The target is a bacterial ACT domain-containing protein. Its binding site consists of a helical face and the neighboring edge of a β-sheet.

Target sequence: MALFTMQVSLPDRPGSLGMLASAIGSAGADIRGLEVLKSEGGTGYDQITVAVPGTDPSDLVEILNSIGGVEVLSIEPVAN

The starting design is a helical minibinder of 82 residues: SELERRMERVMRNFIRVKRELLEQDDVELAAAMTPEDVVRGLLEFLPPEERERHEREVRRFFRSQGRELFREVEEEVERRRQ

Here is the predicted structure of the unmutated complex.
Amino acid sequence: MALFTMQVSLPDRPGSLGMLASAIGSAGADIRGLEVLKSEGGTGYDQITVAVPGTDPSDLVEILNSIGGVEVLSIEPVAN
Amino acid sequence: SELERRMERVMRNFIRVKRELLEQDDVELAAAMTPEDVVRGLLEFLPPEERERHEREVRRFFRSQGRELFREVEEEVERRRQ
């Protein structure tokens, strides 16, 4: 599995993080870290470190972007 | 099975997020993530035809194994909300 760090925006309301965690898991990825960055205007911003299968996270990104109110703002590989 | 593997992964991810939030002192945000959110998320990310077929299995897995996995983190959240 390969490590990526992404910044994600999501609705700042109950259930949004649970849905996000479920989507990441359903895509076959493991959450290795999460940091809450800020919340503005009902939108939360998090930095999430994920281990994805293979070396290409594009399926994960597509799944996350399909969730209402959720957007992957950036994704970068984690250097070892 | 593949469904069981997916259920286990989703559960681990959910617990990991709650623990990260607690570590960052985001107790109310951690409390807002409920075990029922896990079940709902699992079902929503299955193809629609699989949802009907597997809903009983997903809820049984959560009731029997998932609630126990969550117990410790749920108790920690409640302790810190006091």
């Amino acid at each position: 599995m390969a490590l990526f760090t992404m910044q994600v925006s999501l609705p700042d309301r109950p259930g949004s993080l649970g849905m996000l965690a479920s989507a990441i898991g359903s895509a076959g990825a493991d959450i290795r870290g999460l940091e809450v960055l800020k919340s503005e205007g009902g939108t939360g911003y998090d930095q999430i470190t994920v281990a994805v299968p293979g070396t290409d996270p594009s399926d994960l990104v597509e799944i996350l972007n399909s969730i209402g109110g959720v957007e992957v703002l950036s994704i970068e590989p984690v250097a070892n | 099975s593949e469904l069981e593997r997916r259920m286990e992964r989703v559960m681990r991810n959910f617990i990991r997020v709650k623990r990260e939030l607690l570590e960052q002192d985001d107790v109310e945000l951690a409390a807002a993530m409920t075990p029922e959110d896990v079940v709902r998320g699992l079902l929503e990310f299955l193809p629609p035809e699989e949802r009907e077929r597997h809903e009983r299995e997903v809820r049984r897995f959560f009731r029997s194994q998932g609630r126990e996995l969550f117990r410790e983190v749920e108790e920690e959240v409640e302790r810190r909300r006091q």

Every structure and binding outcome here comes from computation, and nothing has been measured. Each trial mutates the binder and is compared with the best version so far, called the working design.

Trial 1 makes the mutation V10L in the binder's first helix, and predicted binding is weaker. Leucine touches the target's Ser22 and Gly25 just as valine does, but contacts elsewhere are lost, including that of binder Arg6 with target Ser26. Its shape may disturb how the helix sits.

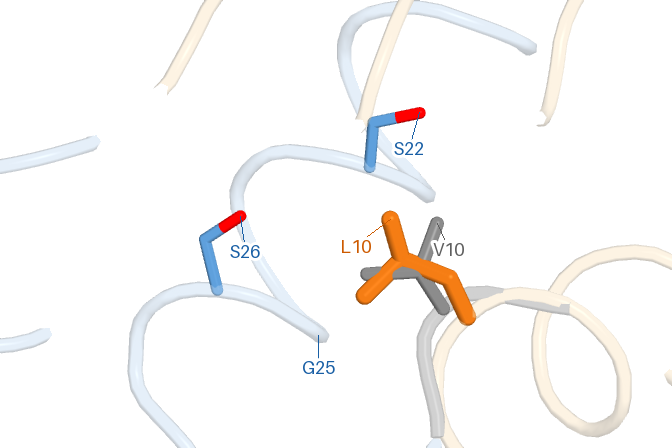
V10L beside target Ser22, Gly25 and Ser26, with the old side chain gray, the new one orange and target residues blue. Each close-up shows one of several predicted models, with close polar atoms joined by dashes; the text follows the consensus of the predictions, so the two can differ.

Trial 2 combines V17N in the first helix with A32P in the second and greatly underperforms in silico. Binder Val17 originally rests against the target's hydrophobic Ile31 and Leu34, while binder Ala32 grazes target Pro14 and Gly15. The variant cannot be placed reliably on the target. Burying a polar amide and putting proline into a helix are both plausible causes.

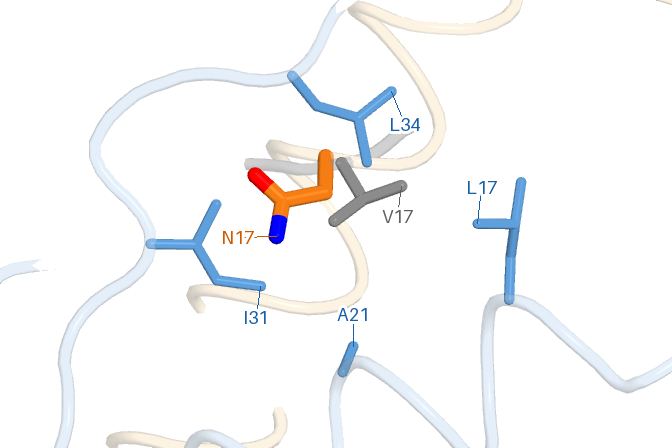
V17N overlaid on the working design's pose, near target Leu17, Ala21, Ile31 and Leu34.

In trial 3, G41P in the third helix is predicted to impair binding severely. Binder Gly41 lies just within reach of target Met19 and Ser22, and with proline there no dependable complex emerges. Proline lacks the backbone NH used in helical hydrogen bonding, so it probably distorts this helix.

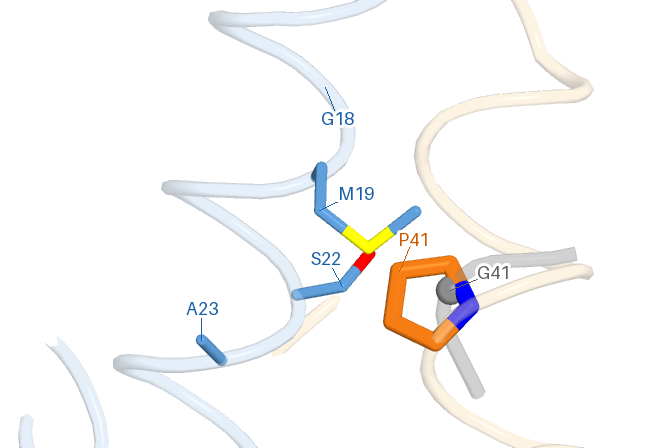
G41P overlaid on the working design's pose, near target Gly18, Met19, Ser22 and Ala23.

Trial 4, E74D in the fourth helix, leaves predicted binding essentially unchanged. The mutation keeps the negative charge, and neither side chain makes lasting contact with the target.

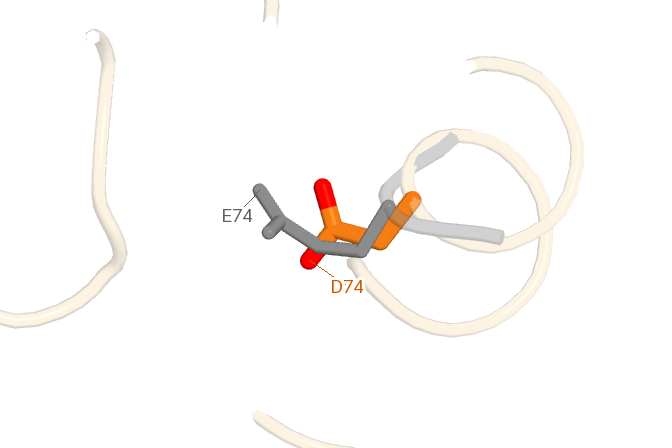
E74D, with no target residue close enough to be drawn.

With N13K in the first helix, trial 5 is expected to yield a far weaker binder. Binder Asn13 lies against target Asp30 and Ile31 and hydrogen-bonds to the backbone of target Ala29 and Ile31. Its short amide can both donate and accept hydrogen bonds, whereas the longer, charged lysine can only donate. That mismatch may explain why the variant finds no convincing binding arrangement.

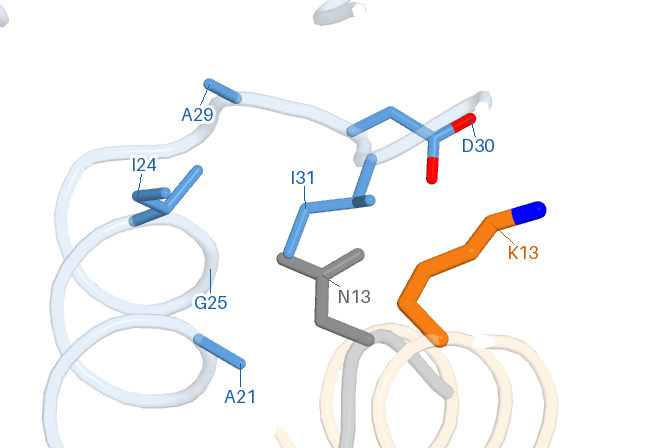
N13K among target Ala21, Ala29, Asp30 and Ile31.

Trial 6 places M33H in the loop after the second helix and underperforms in silico. Both side chains touch target Leu17, which also gains a contact from binder Val17, so the contacts alone do not explain the decline. Flexible, nonpolar methionine may simply suit a leucine neighbor better than a polar ring does.

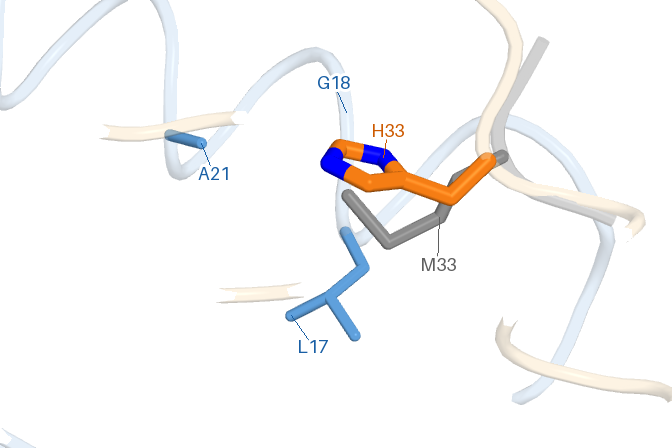
M33H near target Leu17, Gly18 and Ala21.

Trial 7 pairs R6N and V10Q in the first helix, with no appreciable change in predicted binding. Where binder Arg6 leans on target Ser26, asparagine hydrogen-bonds to the backbone of target Gly25 and Ser26. Glutamine keeps valine's contacts and also reaches target Ser26. Since this larger residue is tolerated, at least in this pair, size alone is unlikely to explain the result for V10L.

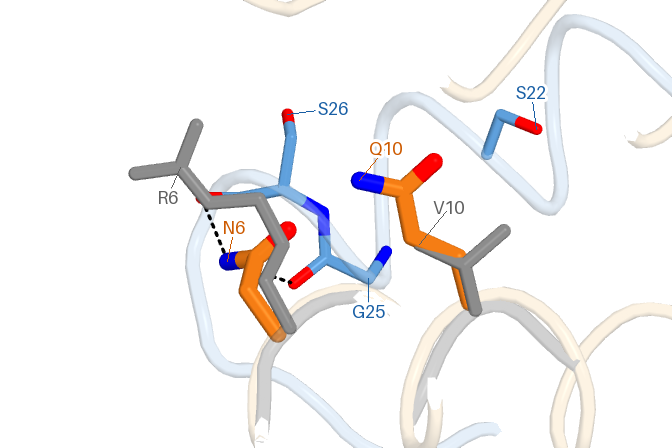
R6N and V10Q beside target Ser22, Gly25 and Ser26.

E20M, in the first helix, is predicted to impair binding in trial 8. Glutamate touches only target Leu34, whereas methionine extends across target Arg32, Gly33 and Leu34. Meanwhile binder Arg16 loses its packing, shifts its hydrogen bond from the backbone of target Arg32 to that of Ile31, and comes close to the positive charge of target Arg32. This repulsion may outweigh the added packing.

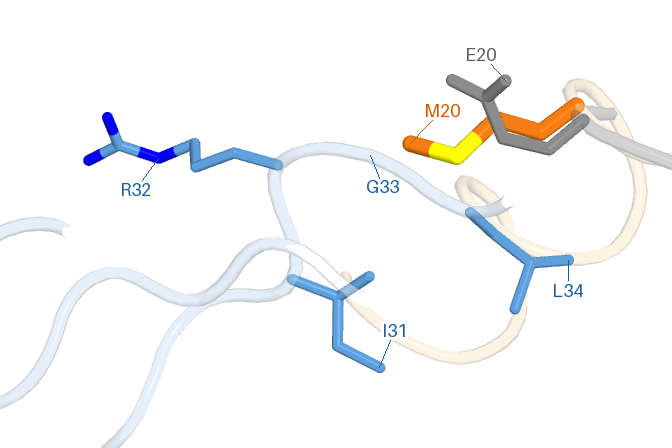
E20M alongside target Ile31, Arg32, Gly33 and Leu34.

Trial 9 introduces V17S in the first helix and V38H in the third, and predicted binding is much weaker. The variant has no well-defined position on the target. Serine would cover target Ile31 and Leu34 poorly, and histidine may crowd a spot where valine only brushes target Ser22. The two effects cannot be separated.

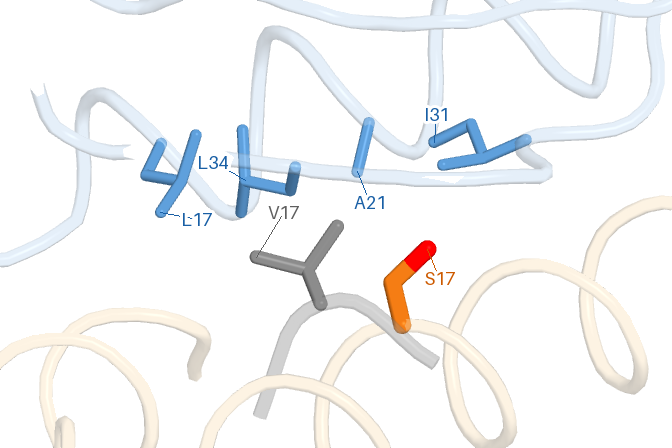
V17S near target Leu17, Ala21, Ile31 and Leu34.

Trial 10, with R9Y in the first helix and D37N in the third, underperforms in silico by a wide margin. Tyrosine still touches target Gly25 and Gly28 but loses arginine's contact with target Ala29 and its salt bridge to target Asp30. Binder residue 37, already in only slight contact, now grazes target Gly15 alone. The lost salt bridge is a likely cause, though D37N may contribute.

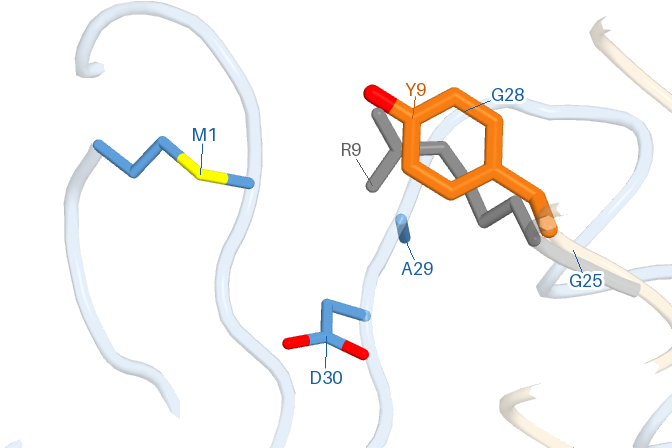
R9Y near target Gly25, Gly28, Ala29 and Asp30.

Trial 11 makes M11A and E20N, both in the first helix, and predicted binding is stronger. Binder residue 11 has no lasting target contact before or after. Binder Asn20 keeps glutamate's contact with target Leu34, adds one with target Gly33 and hydrogen-bonds to the Leu34 backbone, although binder Arg16 loses its bond to the backbone of target Arg32. A short polar side chain appears to suit this strand edge, but neither mutation is tested alone. Both enter the working design.

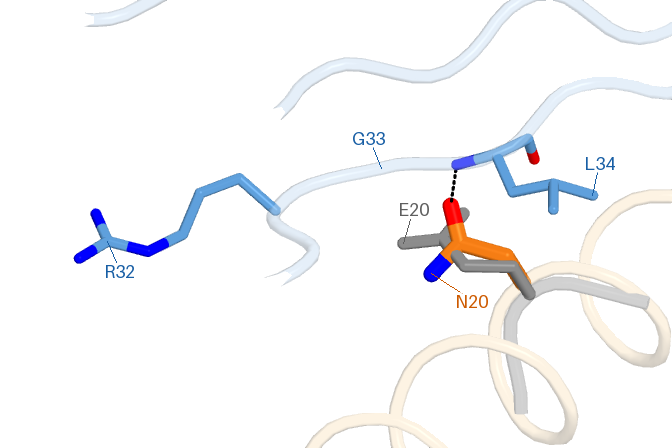
E20N alongside target Arg32, Gly33 and Leu34.

In trial 12, R16Q in the first helix outperforms the new working design in silico. Glutamine touches target Ile31 and Arg32 just as arginine does, so the contacts offer no direct explanation. A reasonable inference is that removing a positive charge beside target Arg32 eases repulsion. R16Q is carried forward.

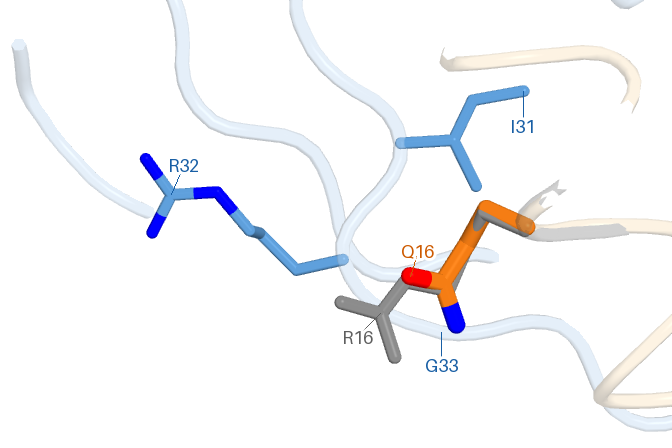
R16Q beside target Ile31, Arg32 and Gly33.

Trial 13 alters the third helix with V38A and R40E and performs about equally in silico. The hydrogen bond from the backbone of binder residue 38 to target Ser22 disappears, while binder Phe14 settles against target Gly18, Ala21 and Ser22, perhaps in compensation. Binder residue 40 stays out of steady contact. Neither mutation is kept.

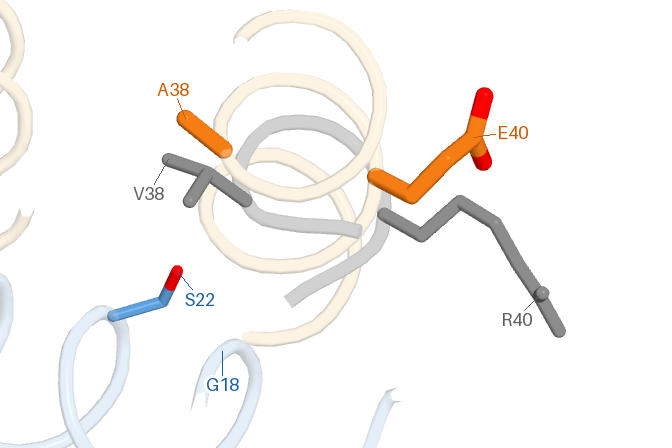
V38A and R40E with target Gly18 and Ser22.

Trial 14 combines F14L and Q16R in the first helix and is expected to give a much weaker binder. Leucine loses phenylalanine's light touch on target Ala21, and the restored arginine contacts target Ile31 but not Arg32. Reversing R16Q probably accounts for part of the decline, and the smaller side chain at binder position 14 may also loosen packing nearby.

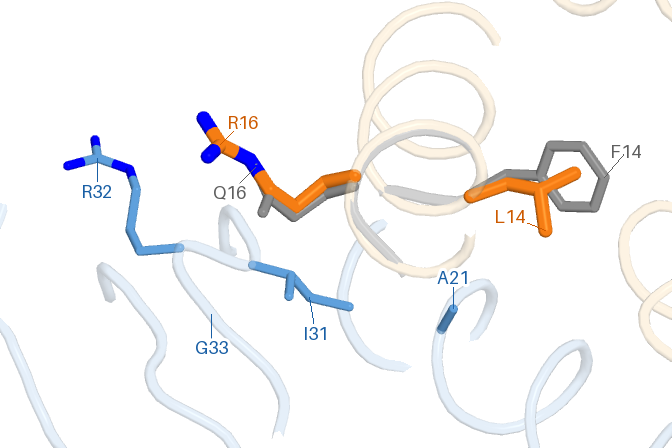
F14L and Q16R with target Ala21, Ile31, Arg32 and Gly33.

With G41V in the third helix, trial 15 underperforms in silico. Valine presses on target Met19 and Ser22, which glycine scarcely reaches. However, the salt bridge from binder Arg12 to target Asp30 is lost, as is the backbone hydrogen bond from binder Val38 to target Ser22. Together with G41P, this suggests that glycine lets the helix approach closely.

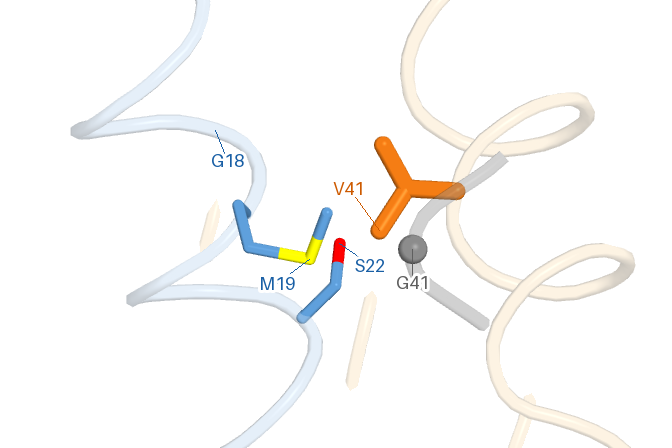
G41V near target Gly18, Met19 and Ser22.

Trial 16, R6Q in the first helix, has little effect on predicted binding. Glutamine retains the contact with target Ser26 and adds a hydrogen bond to it, which may be worth little where water competes. The working design keeps arginine.

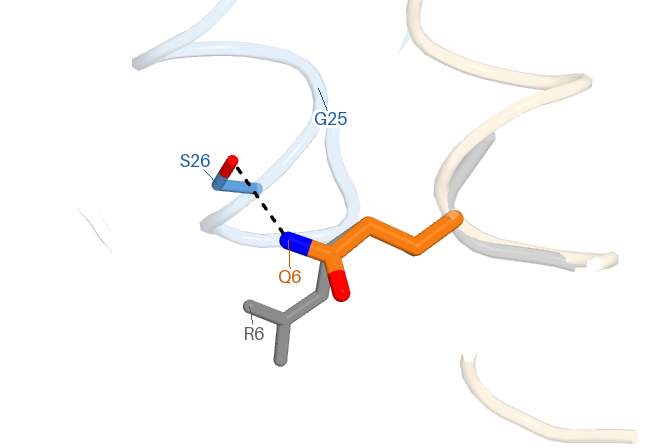
R6Q beside target Gly25 and Ser26.

In trial 17, the first-helix mutations N13K and V17M are predicted to impair binding greatly. The original side chains engage the target's Ala29 and Ile31 backbone and its Ile31 and Leu34 patch, but the variant yields no reliable complex. N13K alone has a similar effect in trial 5, so little can be concluded about methionine.

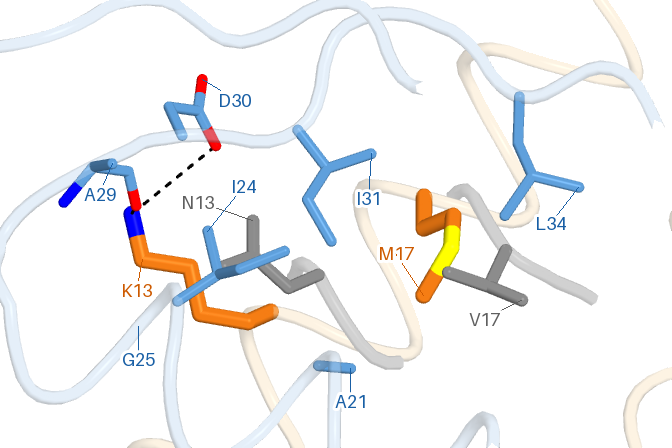
N13K and V17M near target Ala29, Asp30, Ile31 and Leu34.

Trial 18 makes N20S in the first helix, and predicted binding holds about level. Serine gives up the contact with target Gly33 but still touches target Leu34 and hydrogen-bonds to its backbone. This supports the inference that the hydrogen bond is the useful feature here. Asparagine stays.

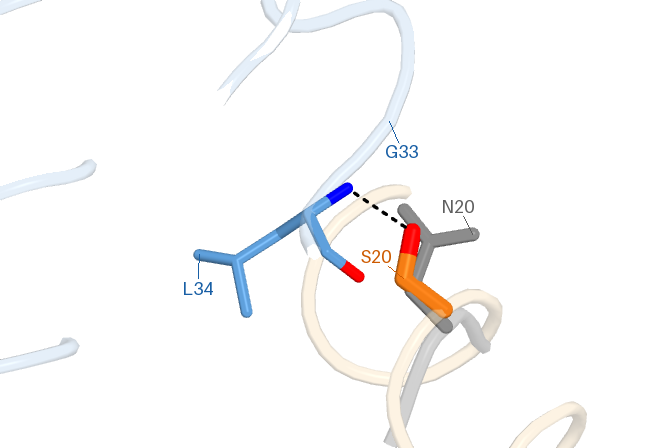
N20S alongside target Gly33 and Leu34.

The best design overall comes from trial 12. It carries M11A, R16Q and E20N and is expected to be a stronger binder than the starting design.

Final sequence: SELERRMERVARNFIQVKRNLLEQDDVELAAAMTPEDVVRGLLEFLPPEERERHEREVRRFFRSQGRELFREVEEEVERRRQ

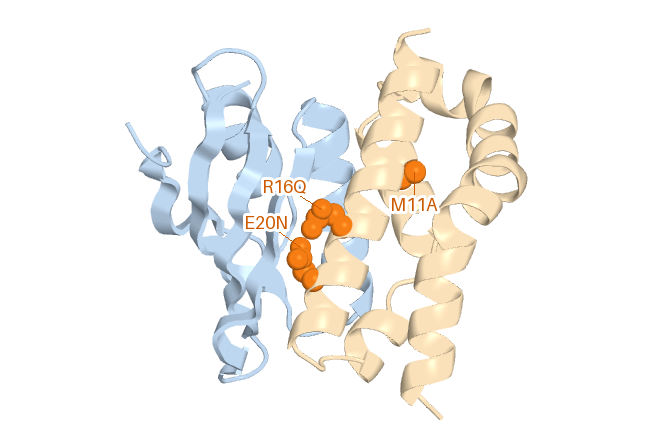
The final complex, with the target pale blue, the binder pale orange and the side chains changed by M11A, R16Q and E20N as orange spheres.

Against this target, the predictions favor a helix that lines the strand edge with neutral polar side chains. On the binder, that means asparagine at position 13 for the backbone of target Ala29 and Ile31, asparagine or serine at 20 for the backbone of target Leu34, and glutamine at 16 beside target Arg32. Binder Gln24, never varied, extends the hydrogen bonding to target Val36. The models also support binder Arg9 and Arg12 opposite target Asp30, and binder Val17 over target Ile31 and Leu34, though none is tested in isolation.

On the helical face, the predictions favor keeping binder Val10 and Gly41 near target Ser22, and binder Met33 against target Leu17. The untested binder Phe45 covers a hydrophobic patch that includes target Met19, Ile63 and Ile67, while binder position 6 tolerates several polar residues. The predictions argue against lysine at binder position 13, methionine at 20, proline in the contacting helices and, less certainly, polar residues at 17. They also disfavor extra packing that comes at the expense of neighboring hydrogen bonds and salt bridges.